Scientist: The target is a DUF559 domain-containing protein from Pseudomonadota: MSGADGRGWTPRALIARARGLRGAGTDAEARLWAALRRDALGARFRRQHPVPPYVVDFACVEALVIVEVDGGQHGGARDARRDAALSAAGWLVLRYWNNDVLGNLEGVLEDISRHLRERLGRDFR

The starting binder is a nanobody: QLQLVESGGGLVQAGGSMRLSCAASRNIYIYAMGWHRQAPGKQRELVAKISHHLKTYADSVKGRFTISRDNTKNTVYLQMNSLKVEDTAVYYCAARLYGEDEIYWGQGTQVTVSS

Predicted structure:
């Protein structure tokens, strides 16, 4: 099964991109915020919003939607427990990798918009 | 080492449905997971990928196939509806940890769609 064409999964290109994105967590958050701010998706997002005991990357309080940008650290179990706690409190937690935000922003925004429509019952763009 | 085992393949009539499963030997929360397929004489192609909440699909399967994951069961699924003869292929589960270049592959499962 080796030698398979991993179209869109070229490891060498992804490693080069990850190395070039060492500050990518900050860059990915900034890129996504630029696309969310000023109600650009038809709903208001707040950056670095407290949902005690946590502070989340982005929150739409009206829809109870949280958006988190993940830098790819090995914090999987902690992130899973955090997401479960936020979900138990009524939030929908959407999580996206830094490289997906930087390399496929349109796809990320479409996914966020779909969830906003479902939660608010409105047509967003 | 992450090990992937596909199941659910077989023979199905065109227009039918089938669900593939991929069981992972460890927690998949931090992996990007995907399905690829290879038809006879063709190159292996990406069918669907899921990275946290982001799902992407090949144009040829959009609207018919749905990828999903259950992190509590370390399992990824591919729901295939409205199957066509052209979907006949060996389907492979794939996984890649963010920031790494290694891709883990399953052994593959045959899907055959008869007219």
């Amino acid at each position: 099964m080796s030698g398979a064409d991993g179209r869109g999964w070229t490891p060498r290109a992804l490693i080069a991109r990850a190395r070039g994105l060492r500050g990518a967590g900050t860059d990915a958050e900034a890129r996504l915020w630029a696309a969310l701010r000023r109600d650009a998706l038809g709903a208001r997002f707040r950056r670095q919003h407290p949902v005690p005991p946590y502070v989340v990357d982005f929150a739409c309080v009206e829809a109870l939607v949280i958006v988190e940008v993940d830098g790819g650290q090995h914090g999987g179990a902690r992130d899973a427990r955090r997401d479960a706690a936020l979900s138990a409190a009524g939030w929908l937690v959407l999580r996206y990798w830094n490289n997906d935000v930087l390399g496929n922003l349109e796809g990320v925004l479409e996914d966020i918009s779909r969830h906003l429509r479902e939660r608010l019952g409105r047509d967003f763009r | 080492q992450l090990q992937l085992v596909e199941s659910g393949g077989g023979l199905v009539q065109a227009g039918g449905s089938m669900r593939l499963s991929c069981a992972a030997s460890r927690n998949i929360y931090i992996y990007a997971m995907g399905w690829h397929r290879q038809a006879p004489g063709k190159q292996r192609e990406l069918v669907a990928k899921i990275s946290h909440h982001l799902k992407t699909y090949a144009d040829s399967v959009k609207g018919r196939f749905t990828i999903s994951r259950d992190n509590t069961k370390n399992t990824v699924y591919l729901q295939m509806n409205s199957l066509k003869v052209e979907d006949t292929a060996v389907y492979y589960c794939a996984a890649r940890l963010y920031g790494e270049d290694e891709i883990y592959w399953g052994q593959g499962t045959q899907v055959t769609v008869s007219s």

Numbering each chain sequentially, without an antibody scheme, how does the binder sit?

Colleague: All structures and binding effects here are computed, not measured. In the binder's CDR2 loop, H52 hydrogen-bonds to target D70 and rests against R95, Y96 and W97. Binder H53 pairs backbone to backbone with a target strand at R95, and binder L54 leans on the target's helical D100, G107 and V108. From CDR1, Y29 hydrogen-bonds to target D83 and R95, while CDR3's Y98 meets target G72, W97 and N99.

Scientist: Call the best design so far the template, and judge each round against it. Is Y29→D likely to harm binding?

Colleague: No, likely neutral, and the template stays. Besides its hydrogen bonds, the tyrosine lies against target G76, D79 and A80, whereas aspartate only grazes G76 and W97. A new contact between binder H36 and target W9 may offset the loss.

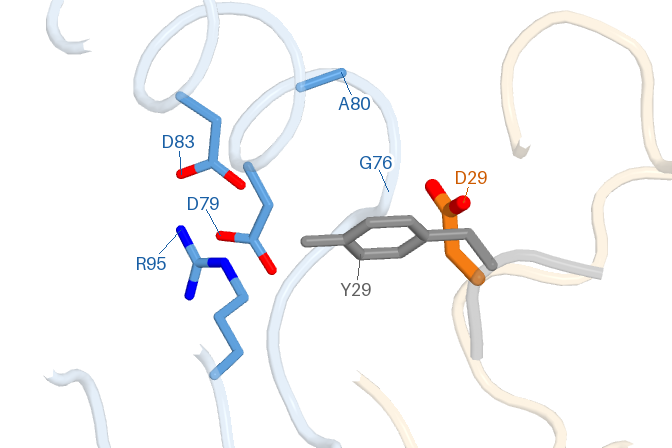
Y29→D, with the old side chain gray, the new one orange, and target G76, D79, A80, D83 and R95 blue. Throughout, dashed lines are the polar contacts of just the one model drawn; the text goes by what most predictions agree on, which may be fewer bonds.

Scientist: I'm curious whether L54→M is predicted to hold the target more firmly.

Colleague: No, less firmly, so leucine stays. It fits against target D100, G107 and V108, while the methionine variant cannot be placed reliably. A compact, branched side chain may suit that surface better than a long, flexible one.

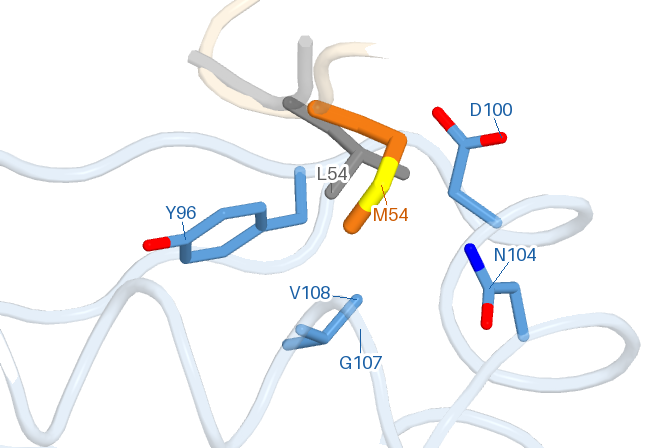
L54→M beside target Y96, D100, G107 and V108.

Scientist: Could you tell me if H53→S makes for a weaker predicted binder?

Colleague: Yes, weaker in the prediction, and it is dropped. Histidine hydrogen-bonds to the target backbone at V93 and R95 and covers L94 and Y96. Serine yields no dependable pose, perhaps because it is too small to cover that strand.

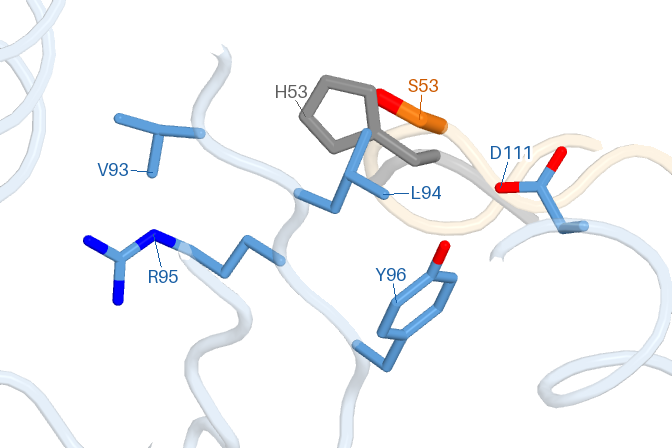
H53→S laid onto the earlier pose, with target V93, L94, R95 and Y96.

Scientist: True or false: I30→S, in CDR1, changes binding very little.

Colleague: False; predicted binding improves, and this becomes the template. Isoleucine brushes target G76 and W97, and serine brushes only W97, so the contacts don't explain the gain. A small polar residue may simply sit more comfortably in this loop.

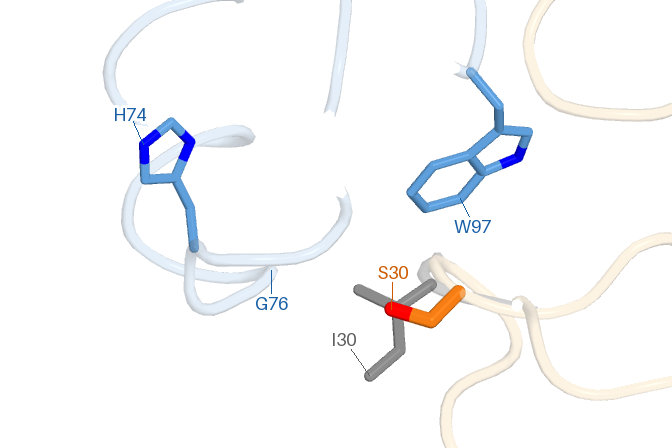
I30→S near target H74, G76 and W97.

Scientist: Is the L54→Y variant predicted to be the better binder?

Colleague: No, predicted far worse, so the template stands. Leucine now nestles among target Y96, D100, G107 and V108, while tyrosine leaves the binder's placement uncertain. Its long, rigid ring probably needs more room than this patch offers.

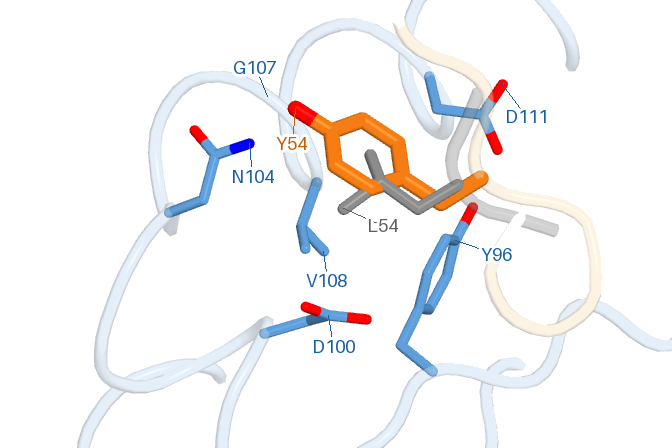
L54→Y laid onto the earlier pose, with target Y96, D100, G107 and V108.

Scientist: Is S51→I, in CDR2, likely to be harmful?

Colleague: Yes, likely very harmful, and serine is kept. It hydrogen-bonds to target W97 and D100. Isoleucine replaces its hydroxyl with greasy, branched bulk, and no trustworthy pose emerges. Both lost polarity and crowding could contribute.

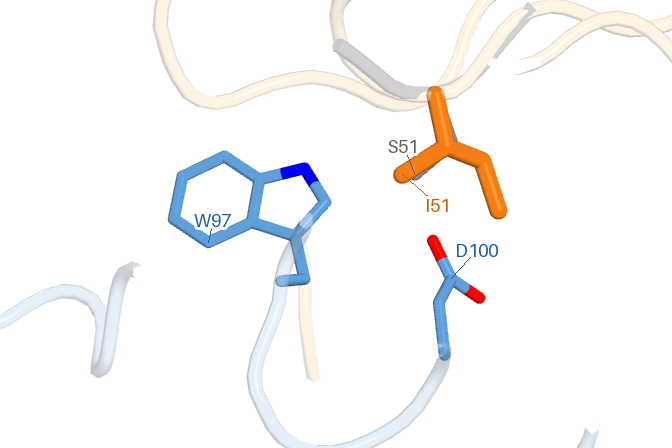
S51→I laid onto the earlier pose, with target W97 and D100.

Scientist: I'd appreciate your insight on whether H53→N is expected to bind the target more firmly.

Colleague: Yes, more firmly as modelled, and it joins the template. Asparagine keeps the backbone pairing with target R95 and the contact with L94 and Y96, though the hydrogen bond to V93 goes. Binder A94 also gains contact with target W9. The compact amide may fit the strand better, but the contacts don't settle the cause.

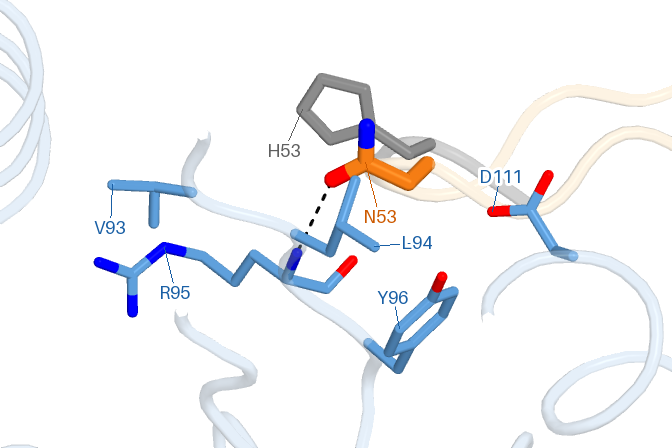
H53→N, with the old binder laid onto the new pose, beside target V93, L94, R95 and Y96.

Scientist: I was wondering whether Y29→L weakens predicted binding.

Colleague: Yes, it is computed to be weaker, so tyrosine stays. Leucine only skims target W97, giving up contact with G76 and D79 and the hydrogen bonds to D83 and R95. Yet aspartate loses these too, at no apparent cost in the starting design, so polarity or the differing template may matter more than those particular bonds.

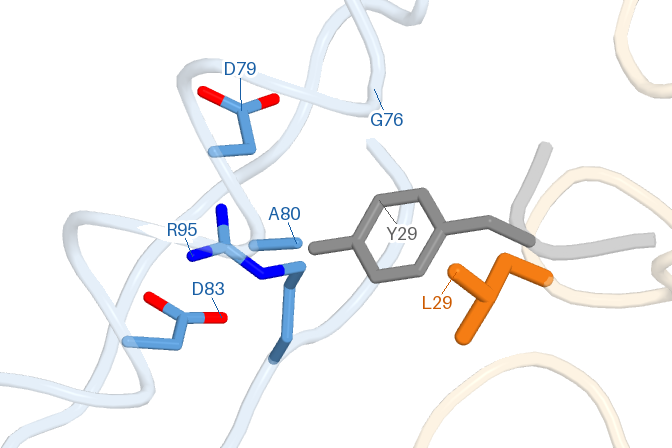
Y29→L beside target G76, D79, D83 and R95.

Scientist: True or false: on this template, S51→I changes binding very little.

Colleague: False; predicted binding deteriorates sharply, and the edit is again discarded. Here serine makes only glancing contact with target R95, W97 and D100, yet isoleucine still has no reliable pose. That suggests limited room matters more than lost hydrogen bonds.

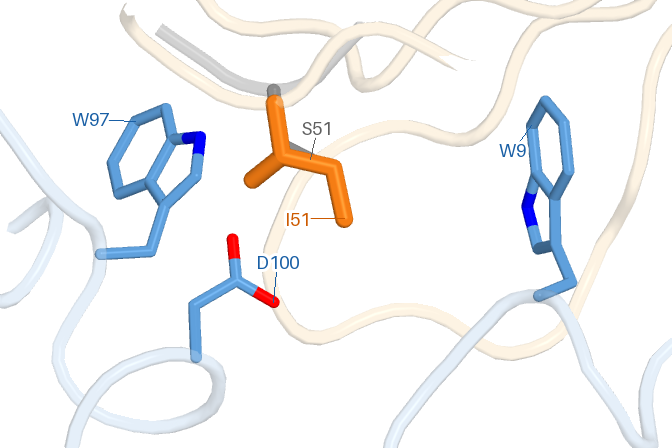
S51→I laid onto the earlier pose, with target W9, W97 and D100.

Scientist: Is the variant with G34→M, at the end of CDR1, predicted to bind better?

Colleague: Yes, predicted better, and it is carried forward. Glycine grazes target W9, while methionine has no lasting target contact. The binder shifts: its H36, K49 and A94 leave target W9, its S30 settles against target W97, and its E100 forms a salt bridge with target R17. The benefit seems indirect, perhaps from filling space within the nanobody.

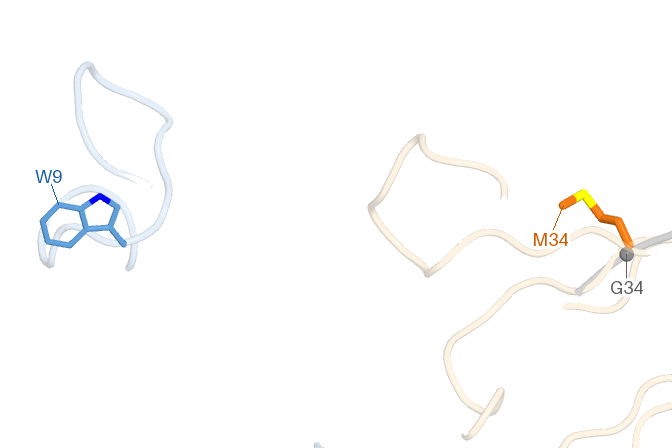
G34→M with target W9.

Scientist: Is H52→G likely to hurt binding?

Colleague: Yes, likely harmful, so histidine remains. Glycine loses the hydrogen bond to target D70 and the contact with Y96, and scarcely reaches R95 and W97. Binder A32 and S51 move against target W97 in place of binder S30, but S51's hydrogen bond to it and the salt bridge disappear. Removing the ring probably leaves a gap in the interface.

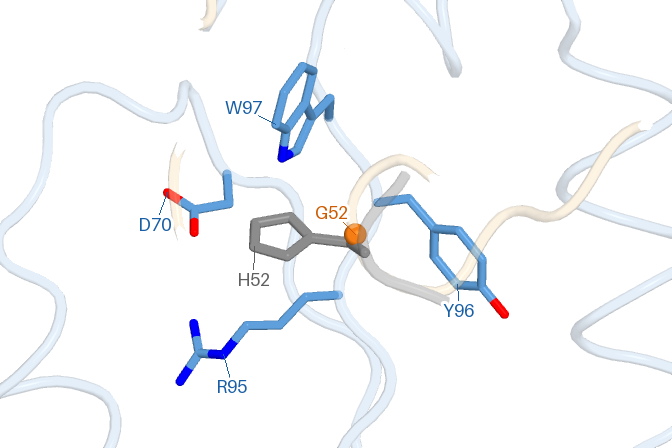
H52→G beside target D70, R95, Y96 and W97.

Scientist: I'm curious whether L54→N gives a firmer predicted hold than the template.

Colleague: No, a far less firm one is predicted, and leucine stays. Its contacts with target Y96, D100, G107 and V108 give way to an unresolved pose. Asparagine is similar in size but polar, so this patch appears to need hydrophobicity as well as shape.

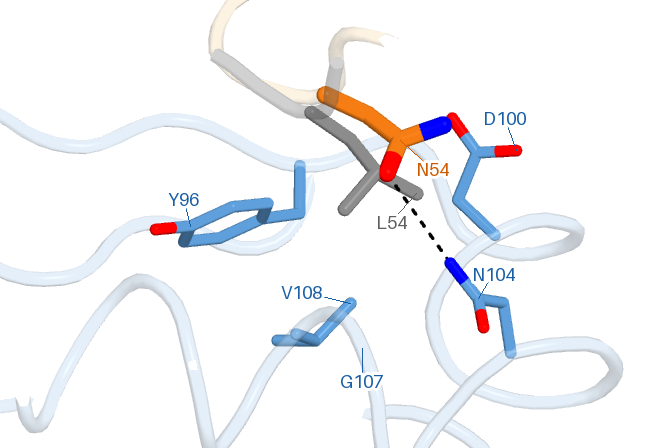
L54→N beside target Y96, D100, G107 and V108.

Scientist: Might A32→I, in CDR1, be expected to weaken the binder?

Colleague: Not weaker; predicted stronger, in fact, making it the new template. Alanine has no steady contact, while isoleucine just reaches target W97. Binder Y98 gains hydrogen bonds to target N99, including its backbone, although binder S51's bond to target W97 and the salt bridge to target R17 are lost. The added bulk may help position CDR3.

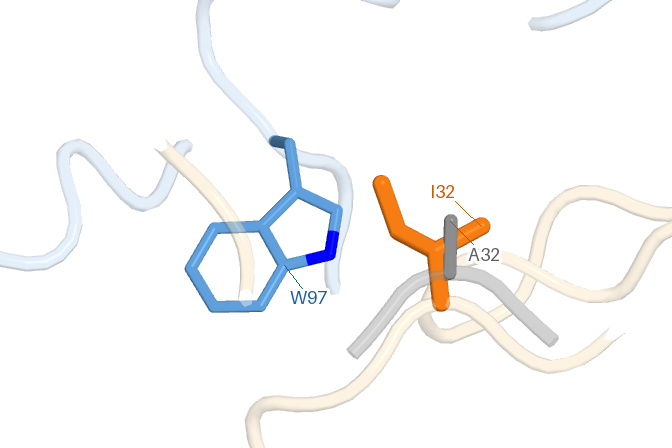
A32→I with target W97.

Scientist: True or false: I32→L makes little difference to binding.

Colleague: False; computed binding deteriorates greatly, so isoleucine is retained. Leucine loses the light touch on target W97, and binder Y98 loses its hydrogen bonds to target N99, though binder S51 regains its bond to W97. These side chains are isomers, so the position of the branch probably matters.

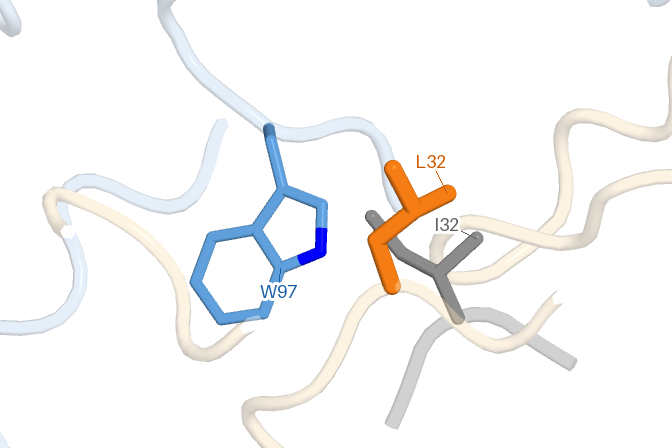
I32→L with target W97.

Scientist: Does N53→T give the better predicted binder?

Colleague: No, predicted worse, and asparagine stays. Threonine keeps the same contacts with target L94, R95 and Y96, but neighbouring binder L54 loses target G107. Branching close to the backbone may nudge the loop out of place.

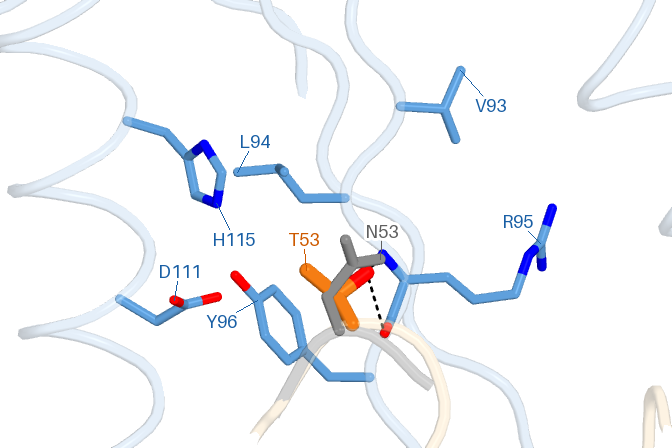
N53→T beside target L94, R95 and Y96.

Scientist: Is H52→Q likely to damage binding?

Colleague: Yes, likely severely, so the template is unchanged. Glutamine still hydrogen-bonds to target D70, lies against R95 and W97, and adds a bond to Y96's backbone. However, histidine's close packing with D70 and Y96 is gone. Target W97 also trades its contact with binder S30 for a hydrogen bond with binder S51. Extra hydrogen bonds apparently cannot replace the ring's fit.

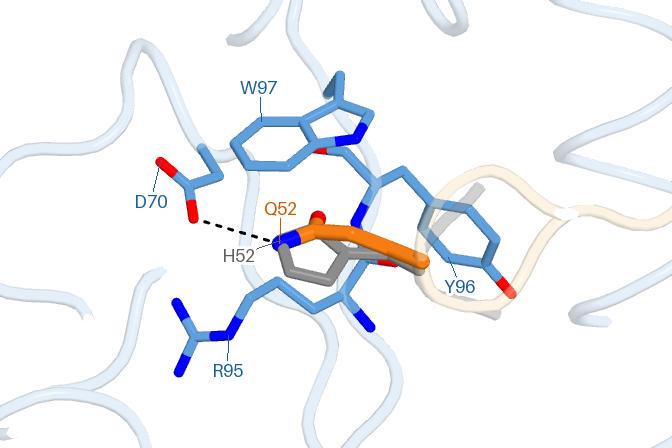
H52→Q beside target D70, R95, Y96 and W97.

Scientist: I'd like your view on whether N53→Y is modelled to bind more firmly.

Colleague: No, much less firmly by prediction, and it is set aside. Tyrosine keeps the backbone pairing with target R95 and the contact with L94 and Y96. It gains packing and a backbone hydrogen bond at V93, but loses asparagine's additional bond to R95's backbone. That hardly explains so large a drop, though the bulky ring may strain the fit.

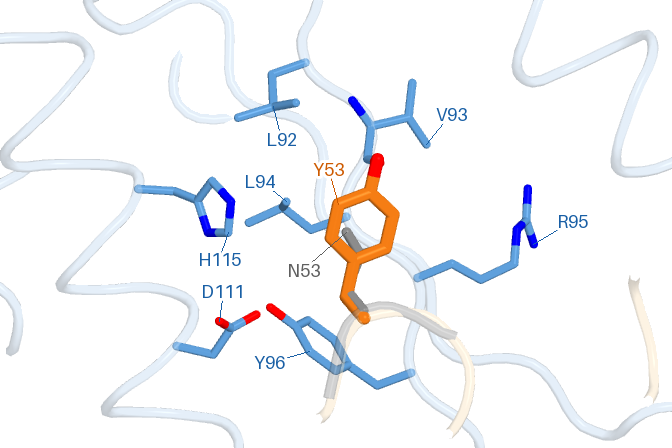
N53→Y beside target V93, L94, R95 and Y96.

Scientist: Which design comes out best overall?

Colleague: The template carrying I30→S, A32→I, G34→M and H53→N. It is predicted to bind far better than the start, with a confidently modelled interface.

Its sequence is: QLQLVESGGGLVQAGGSMRLSCAASRNIYSYIMMWHRQAPGKQRELVAKISHNLKTYADSVKGRFTISRDNTKNTVYLQMNSLKVEDTAVYYCAARLYGEDEIYWGQGTQVTVSS

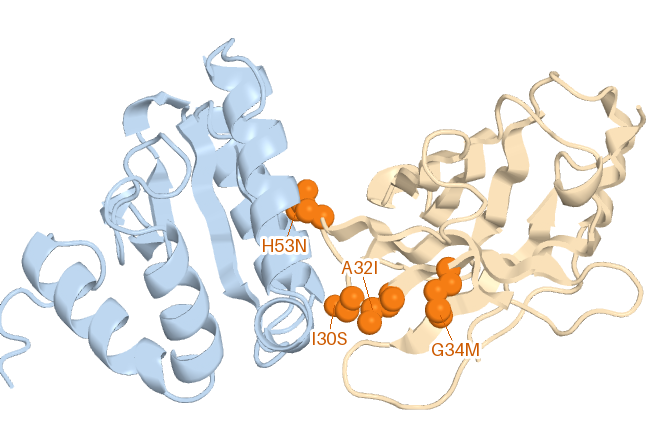
The final complex, with the target pale blue, the binder pale orange, and side chains that differ from the start as orange spheres.

Scientist: So what does this target want from a binder?

Colleague: The predictions favor a CDR2 fitted closely to the target strand from L94 to W97. That means a small serine at binder position 51, a histidine ring at 52 reaching target D70, a compact asparagine at 53 pairing with target R95, and a hydrophobic leucine at 54 against target Y96, G107 and V108.

Around that core, they favor serine at binder position 30 and isoleucine at 32 near target W97, methionine at 34 as apparent indirect support, and binder Y98 bonding to target N99. Binder Y29 reaches target D83 and R95, although aspartate does about as well in the starting design.

They argue against isoleucine at binder position 51, removing the ring at 52, serine, threonine or tyrosine at 53, and flexible, aromatic or polar replacements at 54. Leucine is disfavored at both 29 and 32, and at 32 even matching size and hydrophobicity is not enough.